Biochemist: An isoleucine on a helix, offering its hydrophobic side chain to a partner, marks the site on our target, an anti-anti-sigma factor from Ilumatobacter. The binder is a nanobody, numbered sequentially along its chain rather than by an antibody scheme.

The target sequence: MSPLGRIRERGDGTTVVDLDGDADLGALPTLHQLLTRAVDRATNVVLVDLDGLTVLDDAALGLVIGAAAAARRRGVELRLVCTEPRRRERLADTRLDQIVPVDDRTTH

The starting nanobody: QVQLQESGGGVVGPGGSLRLACAFSGRTSGILVMAWFRQTPGEERDFVAAIWWSDGSTSYGDFVEGRFTITRDNAKNTVNLQMNFLKPEDTADYYCAAYAFTSSGRIKIYWGQGTQVTVSS

Predicted starting complex, target first:
């Protein structure tokens, strides 16, 4: 069974969620668990990297929106990484990218 | 379907205050976020403030600089935007928005009709 993604820590207080595969209805429990753990571990920033996903449906996106709230309650900022143009357009069309910050790419 | 109606806009002098209200109704059980946006003619809508429905946490656009406060009134089914220390550049149409799940599990954004705020110099 391929995991939906993994959590890794950077030395600067950033927790990164590297998502991979299909974030659809069947993946929601796994996604929720990953996001919850990442928010709980983070001390400064949670980066949720969407670039490995083939599918991101709206139910999964709703979990990400909820995780942004959970992060804010802990004084942690949740940010998205998204470089794929159609997905960026989808986030921009709903103005969600103005509510949850979206970065073009991670830096080395 | 979520229905939204803004009120409370008007004309005020620089440094003045206004309180906007957004009445929401309809299928409200799926609401994730309520927000305010603003728009000047010919421009895209800019984010002003948001309140997450799950826990009441809030966020603001950078230009707000601590001058505005978004709040929720459960008894009246409204989301309010208290605007203080208004500047001429705050002149815009202000729109309430709701991010909500539909019954089919899609997220949609619902918009109100807008209320005009004019800060005259």
């Amino acid at each position: 069974m391929s995991p939906l993604g993994r959590i890794r820590e950077r030395g600067d207080g950033t927790t990164v969620v590297d998502l991979d595969g299909d974030a659809d209805l069947g993946a929601l429990p796994t996604l929720h668990q990953l996001l919850t753990r990442a928010v709980d571990r983070a001390t400064n920033v949670v980066l949720v990297d969407l670039d490995g996903l083939t599918v991101l449906d709206d139910a999964a996106l709703g979990l990400v929106i909820g995780a942004a709230a959970a992060a804010r309650r802990r004084g942690v900022e949740l940010r998205l990484v998204c470089t794929e143009p159609r997905r960026r357009e989808r986030l921009a069309d709903t103005r969600l990218d103005q509510i949850v910050p979206v970065d073009d790419r991670t830096t080395h | 379907q979520v229905q939204l109606q803004e009120s409370g806009g008007g004309v005020v002098g620089p440094g003045g205050s206004l309180r906007l209200a957004c009445a929401f109704s309809g299928r409200t059980s799926g609401i994730l976020v309520m927000a305010w946006f603003r728009q000047t003619p010919g421009e895209e809508r800019d984010f002003v403030a948001a309140i997450w429905w799950s826990d009441g946490s809030t966020s603001y656009g950078d230009f707000v600089e601590g001058r505005f406060t978004i709040t929720r009134d459960n008894a009246k089914n409204t989301v309010n935007l208290q605007m203080n220390f208004l500047k001429p550049e705050d002149t815009a149409d202000y729109y309430c928005a709701a991010y909500a799940f539909t019954s089919s599990g899609r997220i949609k954004i619902y918009w109100g009709q807008g209320t005009q705020v004019t800060v005259s110099s």

How do they meet?

Structural biologist: Structures and outcomes here are all computed, with each edit's effect inferred from a predicted interface rather than measured. That isoleucine is target Ile65. The nanobody's CDR2 loop lies along its helix, reaching Ala69, Arg72 and Arg73. CDR3 covers target Asp58 and its neighbours, and joins framework residues against the target stretch from Thr94 to Ile99.

Biochemist: Could Leu32→Pro in CDR1 weaken the interaction with the target?

Structural biologist: The leucine only grazes target Gly62 and Ile65. Yes, the edit likely weakens it greatly, so the starting design remains the running best. No reliable binding pose emerges. Proline restricts the backbone and may distort the loop.

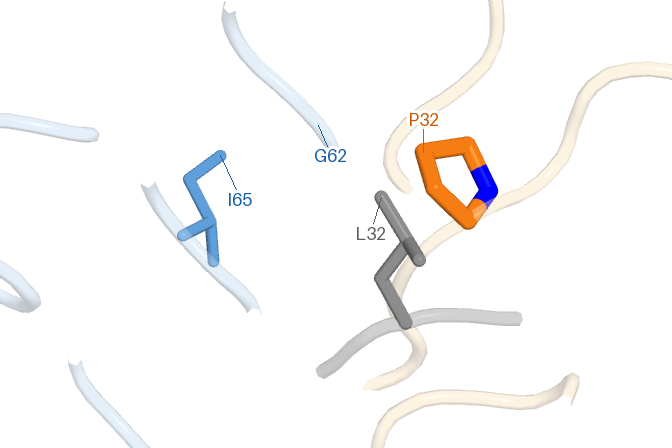
Leu32→Pro is shown near target Gly62 and Ile65, with the old side chain gray, the new one orange and target residues blue. Each close-up shows one of several predicted models, with close polar atoms joined by dashes; the text follows the consensus of the predictions, so the two can differ.

Biochemist: What happens to binding in the Trp52→Val variant?

Structural biologist: This CDR2 tryptophan lies against target Ile65, Ala69 and Ile99 and hydrogen-bonds to the Ile65 backbone. Predicted binding drops sharply. The variant cannot be placed with confidence, probably because valine supplies neither the broad ring nor its hydrogen-bond donor.

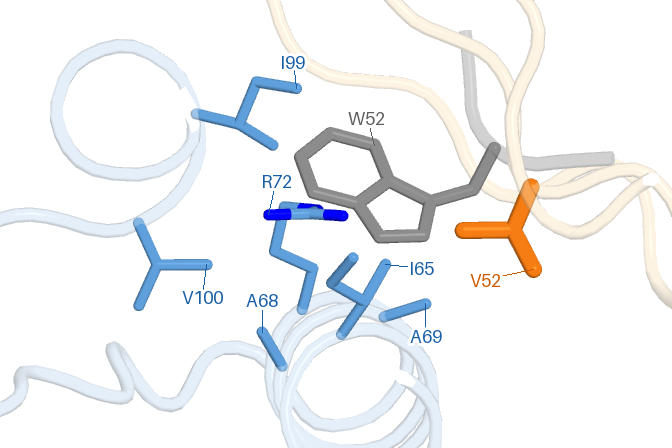
Trp52→Val is shown with target residues including Ile65, Ala69 and Ile99.

Biochemist: Before I put Val33→Ile on the order sheet, does it hurt binding?

Structural biologist: The valine, in CDR1, just reaches target Ile65 and Ile99. No, the edit is predicted to help a great deal, and this becomes the running best. Isoleucine rests against both residues, suggesting that its extra carbon fills a hydrophobic gap.

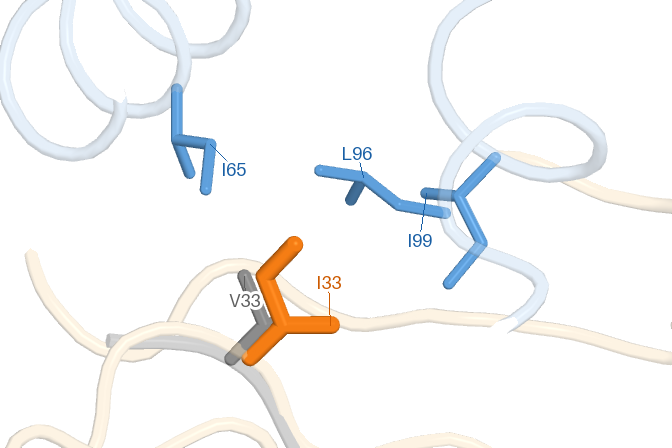
Val33→Ile appears beside target Ile65, Leu96 and Ile99.

Biochemist: Is the interaction likely to be reinforced by Ile107→Leu?

Structural biologist: This CDR3 isoleucine contacts target Asp58 and Leu61, and its backbone hydrogen-bonds to Asp58. No, binding is likely left about as it is, and the edit is not kept. Leucine preserves the Asp58 interactions but loses Leu61, while binder Ile33 loses its packing. The contacts don't explain why that costs so little.

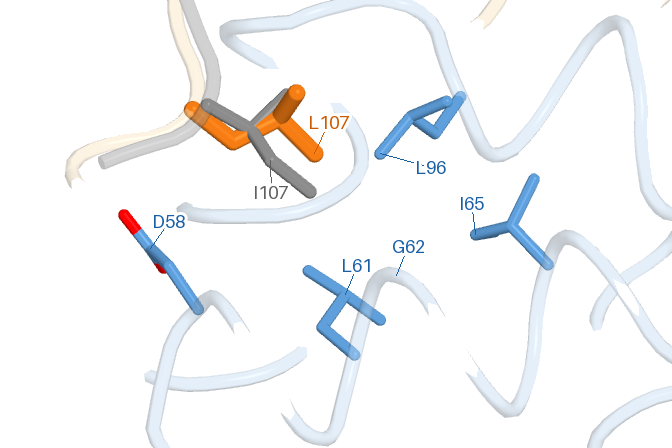
Ile107→Leu is drawn with target residues including Asp58, Leu61 and Ile65.

Biochemist: If Phe101→Ala were adopted, would it be worth keeping?

Structural biologist: The CDR3 ring covers target Asp58 and Ala59. No, modelled binding declines steeply without it. There is no dependable pose, and a methyl group presumably cannot replace so much contact surface.

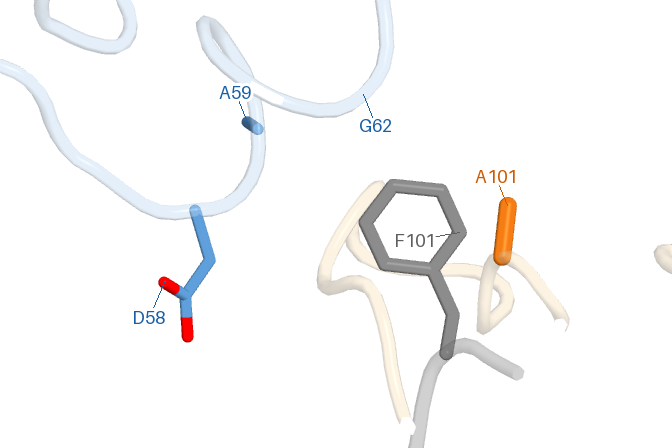
Phe101→Ala appears near target Asp58, Ala59 and Gly62.

Biochemist: Could Ala35→Asn weaken the interaction?

Structural biologist: This CDR1 alanine brushes target Ile99. Yes, the edit likely weakens it severely. Asparagine still only brushes that residue, and binder Ile33 and Ala50 lose their packing against it, although binder Tyr99 gains hydrogen bonds to the target backbone. A larger, polar group may disturb this hydrophobic cluster.

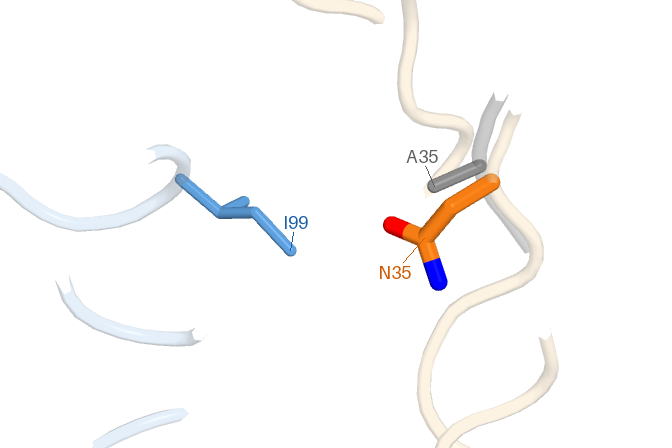
Ala35→Asn is shown beside target Ile99.

Biochemist: What happens to binding with Arg106→Tyr?

Structural biologist: In the running best, this CDR3 arginine forms a salt bridge with target Asp58. Binding likely goes down. Tyrosine still leans on the aspartate, but neutral contact seems a poor substitute for the charge pair.

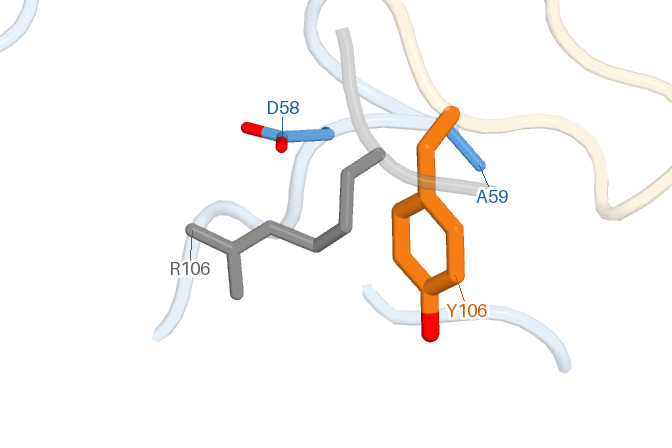
Arg106→Tyr is drawn with target Asp58 and Ala59.

Biochemist: Before I order Ile33→Met, tell me: does it hurt binding?

Structural biologist: The isoleucine sits against target Ile65 and Ile99. Yes, binding is expected to suffer. Methionine reaches both, but other contacts disappear: binder Ala50 with target Ile99, binder Thr58 with target Arg72, and binder Arg106 with target Asp58. The longer side chain may shift how the nanobody sits.

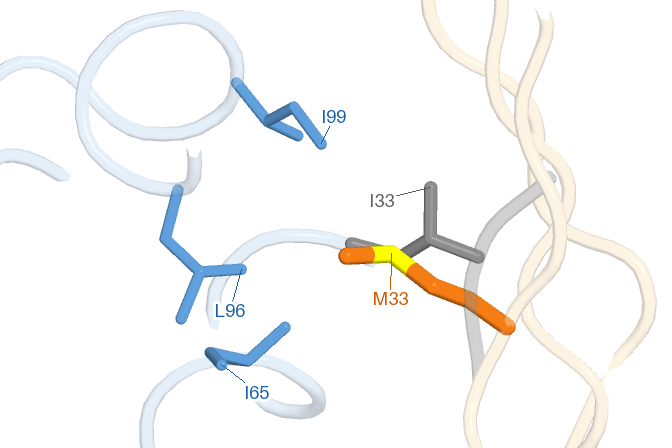
Ile33→Met appears with target Ile65, Leu96 and Ile99.

Biochemist: Is Phe101→Asp likely to reinforce the interaction?

Structural biologist: That replaces the ring over target Asp58 and Ala59. No, the interaction is likely badly undermined, and no convincing complex results. Repulsion from Asp58 could contribute, but alanine also fares badly here, so losing the ring may be enough.

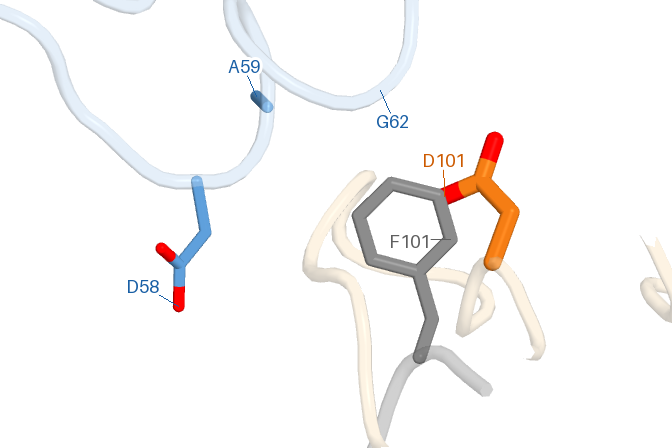
Phe101→Asp is shown near target Asp58, Ala59 and Gly62.

Biochemist: Would Asp55→Asn be worth keeping for binding purposes?

Structural biologist: This CDR2 aspartate lies against target Arg73 and makes a salt bridge with it. Yes, predicted binding improves greatly, making Val33→Ile + Asp55→Asn the running best. Asparagine contacts target Ala69 and Arg73, hydrogen-bonding to the Ala69 backbone and, through its own backbone, to Arg73. Binder Ser57 gains contact with target Arg72 as binder Thr58 loses its bond there. Unlike a carboxylate, an amide can donate a hydrogen bond, which may outweigh the lost salt bridge.

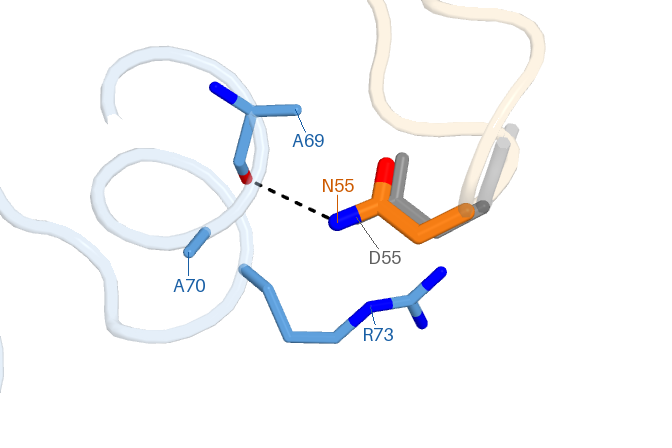
Asp55→Asn is drawn beside target Ala69, Ala70 and Arg73.

Biochemist: Could going back with Ile33→Val weaken the interaction now?

Structural biologist: The isoleucine still spans target Ile65 and Ile99. Yes, the reversal likely weakens it substantially. Valine scarcely reaches either, and binder Ala50 and Ser57 also lose packing contacts. The extra carbon appears to matter with either residue at binder position 55.

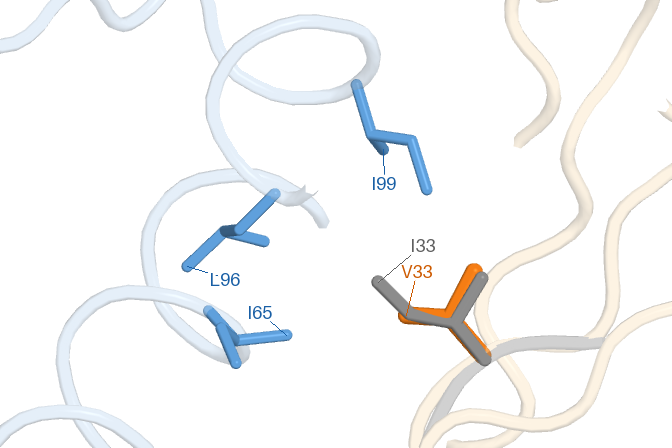
Ile33→Val is shown with target Ile65, Leu96 and Ile99.

Biochemist: What happens to binding in the Leu32→Glu variant?

Structural biologist: In the current running best, the leucine rests against target Ile65. Binding likely falls a long way. Glutamate finds no stable contact, and binder Ile33, Trp52 and Asn55 each lose some packing along that helix. A charge is probably unwelcome beside this nonpolar surface.

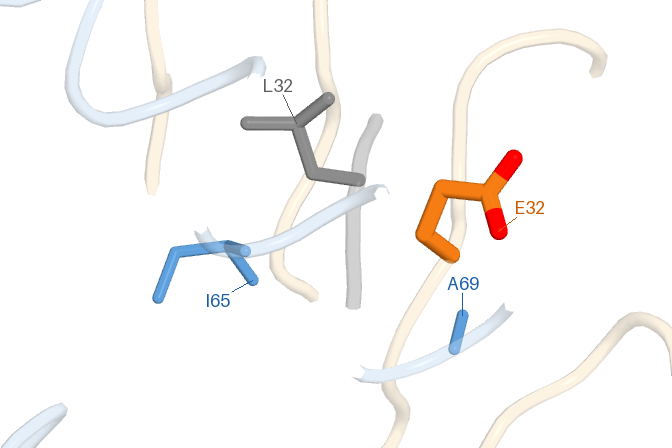
Leu32→Glu appears near target Ile65 and Ala69.

Biochemist: Before Trp52→Leu goes on the order sheet, does it hurt binding?

Structural biologist: The tryptophan now touches target Ile65, Ala68, Ala69, Arg72 and Ile99, and retains its hydrogen bond. Yes, computed binding suffers heavily. As with valine, the pose is uncertain, suggesting that hydrophobicity alone cannot replace the indole's size, shape and donor.

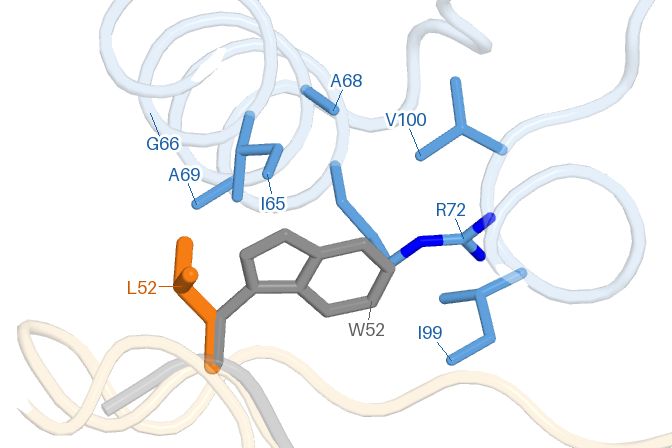
Trp52→Leu is laid onto the earlier design's pose, near target residues including Ile65, Ala69 and Ile99.

Biochemist: Is the interaction likely to be reinforced by Gly56→Val?

Structural biologist: This CDR2 glycine only skims target Arg73. No, binding likely stays much the same, and the running best is unchanged. Valine makes no lasting target contact, so the position probably lies at the interface's edge.

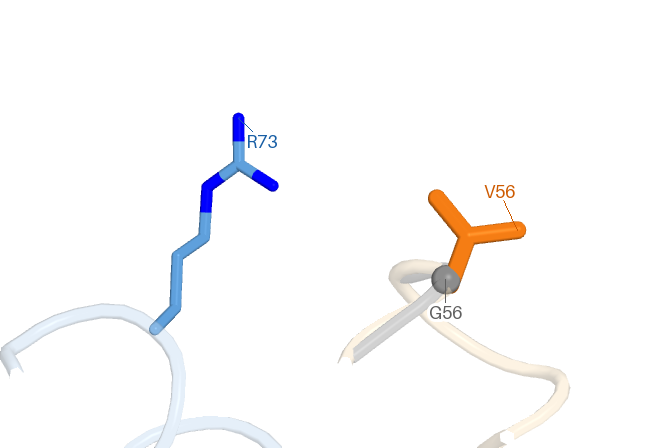
Gly56→Val is drawn near target Arg73.

Biochemist: If Asn55→Tyr were adopted, would it be worth keeping?

Structural biologist: The asparagine has hydrogen bonds with target Ala69 and Arg73. No, predicted binding declines. Tyrosine lies against target Gly66 and Ala69 with neither bond, and neighbouring binder contacts rearrange. A compact polar group seems to suit this spot better than a bulky ring.

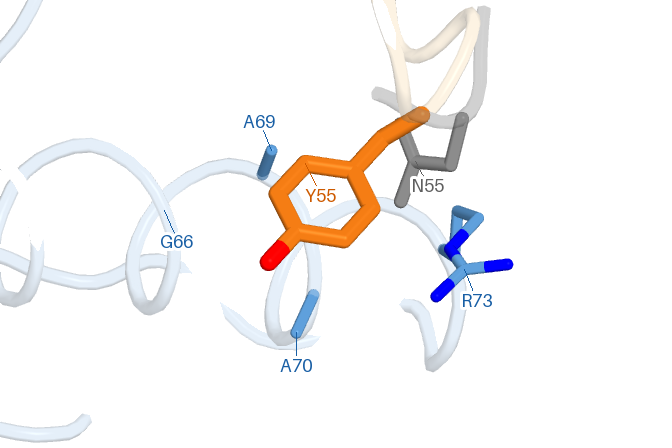
Asn55→Tyr appears with target Gly66, Ala69, Ala70 and Arg73.

Biochemist: Could Tyr99→Gly in CDR3 weaken the interaction?

Structural biologist: The tyrosine contacts target Thr94, Leu96 and Ile99 and hydrogen-bonds to the Thr94 backbone. Yes, the edit likely weakens it drastically. No trustworthy pose remains. Glycine probably leaves a cavity and loosens the loop.

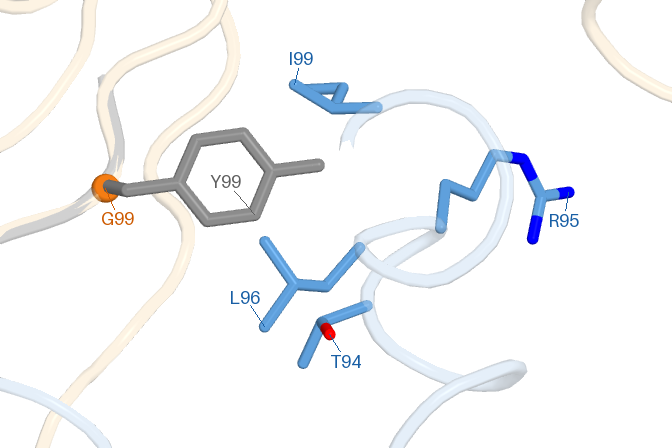
Tyr99→Gly is laid onto the earlier design's pose, beside target Thr94, Arg95, Leu96 and Ile99.

Biochemist: What happens to binding with Ile107→Val?

Structural biologist: The isoleucine still meets target Asp58 and Leu61. Binding likely goes down sharply. Valine keeps the Asp58 interactions and loses Leu61, while binder Phe37 gains contact with target Gln98 and Ile99. Leucine also loses Leu61 yet is tolerated, so that contact alone cannot explain it. Side-chain volume may be what matters.

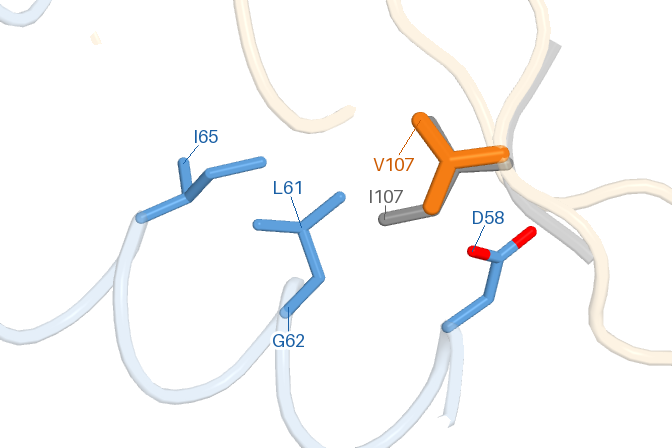
Ile107→Val is shown with target Asp58, Leu61, Gly62 and Ile65.

Biochemist: Before I order Ser57→Asn, does it hurt binding?

Structural biologist: This CDR2 serine hydrogen-bonds to the backbone of target Ala69 and touches Arg72. Yes, binding is predicted to suffer greatly. Asparagine contacts target Arg72 and Arg73 but loses the bond, perhaps because it is too long to place its donor where the hydroxyl sits.

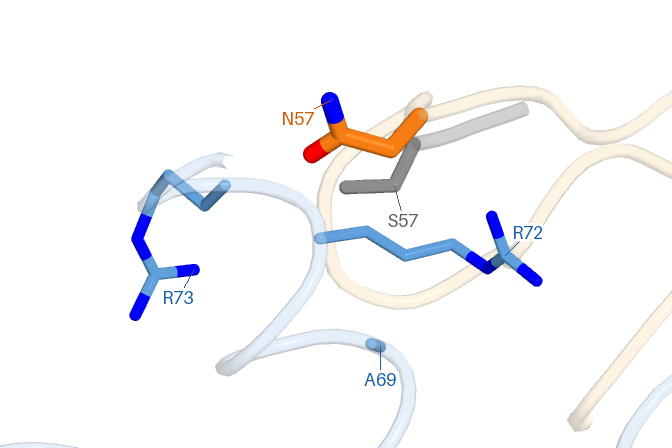
Ser57→Asn is drawn beside target Ala69, Arg72 and Arg73.

Biochemist: Is Tyr99→Met likely to reinforce the interaction?

Structural biologist: That removes the ring against target Thr94, Leu96 and Ile99, along with its hydrogen bond. Yes, the interaction is likely reinforced, and this becomes the running best. Methionine keeps contact with Thr94 and Leu96. Binder Phe37 gains target Gln98 and Ile99, and binder Ile109 gains target Arg95. However, binder Glu44 loses its salt bridge to Arg95, and binder Phe47 its hydrogen bond to Gln98. A flexible hydrophobic chain may fill the space that glycine leaves empty while letting its neighbours settle closer.

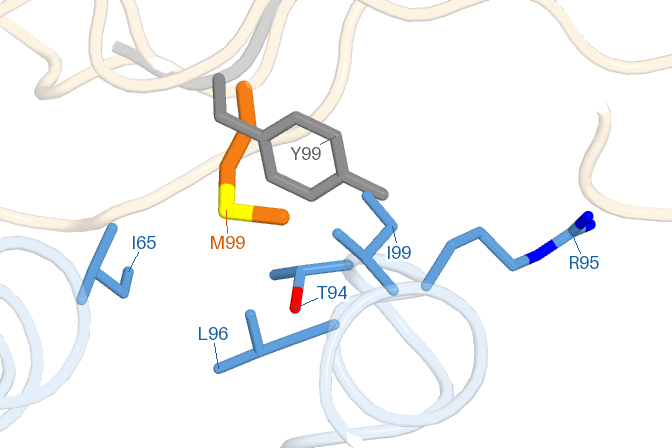
Tyr99→Met appears with target residues including Thr94, Leu96 and Ile99.

Biochemist: Which design is best overall?

Structural biologist: Val33→Ile + Asp55→Asn + Tyr99→Met. It has a confidently modelled interface and is predicted to bind far better than the starting nanobody.

Its sequence: QVQLQESGGGVVGPGGSLRLACAFSGRTSGILIMAWFRQTPGEERDFVAAIWWSNGSTSYGDFVEGRFTITRDNAKNTVNLQMNFLKPEDTADYYCAAMAFTSSGRIKIYWGQGTQVTVSS

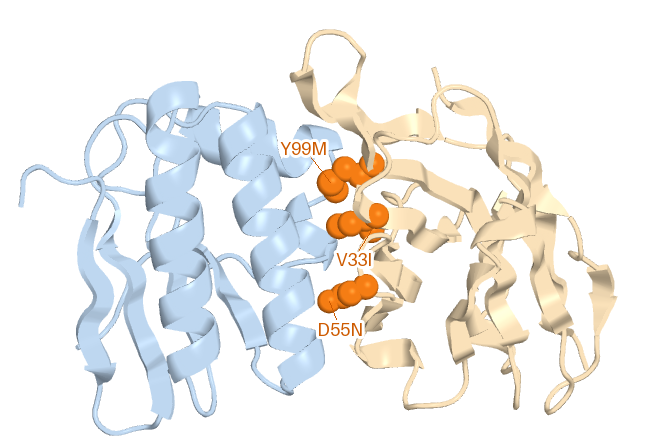
The whole final complex shows the target in pale blue and the binder in pale orange, with side chains that differ from the start as orange spheres.

Biochemist: So what does this target want from a binder?

Structural biologist: The predictions favor closely fitted hydrophobic side chains around target Ile65, Leu96 and Ile99. On the binder, that means leucine at 32, isoleucine at 33, tryptophan at 52 and methionine at 99, with a small alanine at 35. Framework Phe37, Phe47 and Trp111 add aromatic contacts, though no variant tests them.

Toward target Ala69, they favor compact donors that reach the backbone, namely binder Asn55 and Ser57. Around target Asp58, they favor the binder's Phe101 ring, the positive charge of Arg106, and isoleucine or leucine at 107. Binder position 56 tolerates valine without benefit.

They argue against proline or negative charge at binder position 32, a shorter or longer chain at 33, asparagine at 35 or 57, and a bulky ring at 55. They also disfavor shrinking 52, 101 or 107, or stripping the side chain from 99. Salt bridges need judging individually: the one to target Asp58 appears worth keeping, while those to Arg73 and Arg95 are lost in variants with better predicted binding.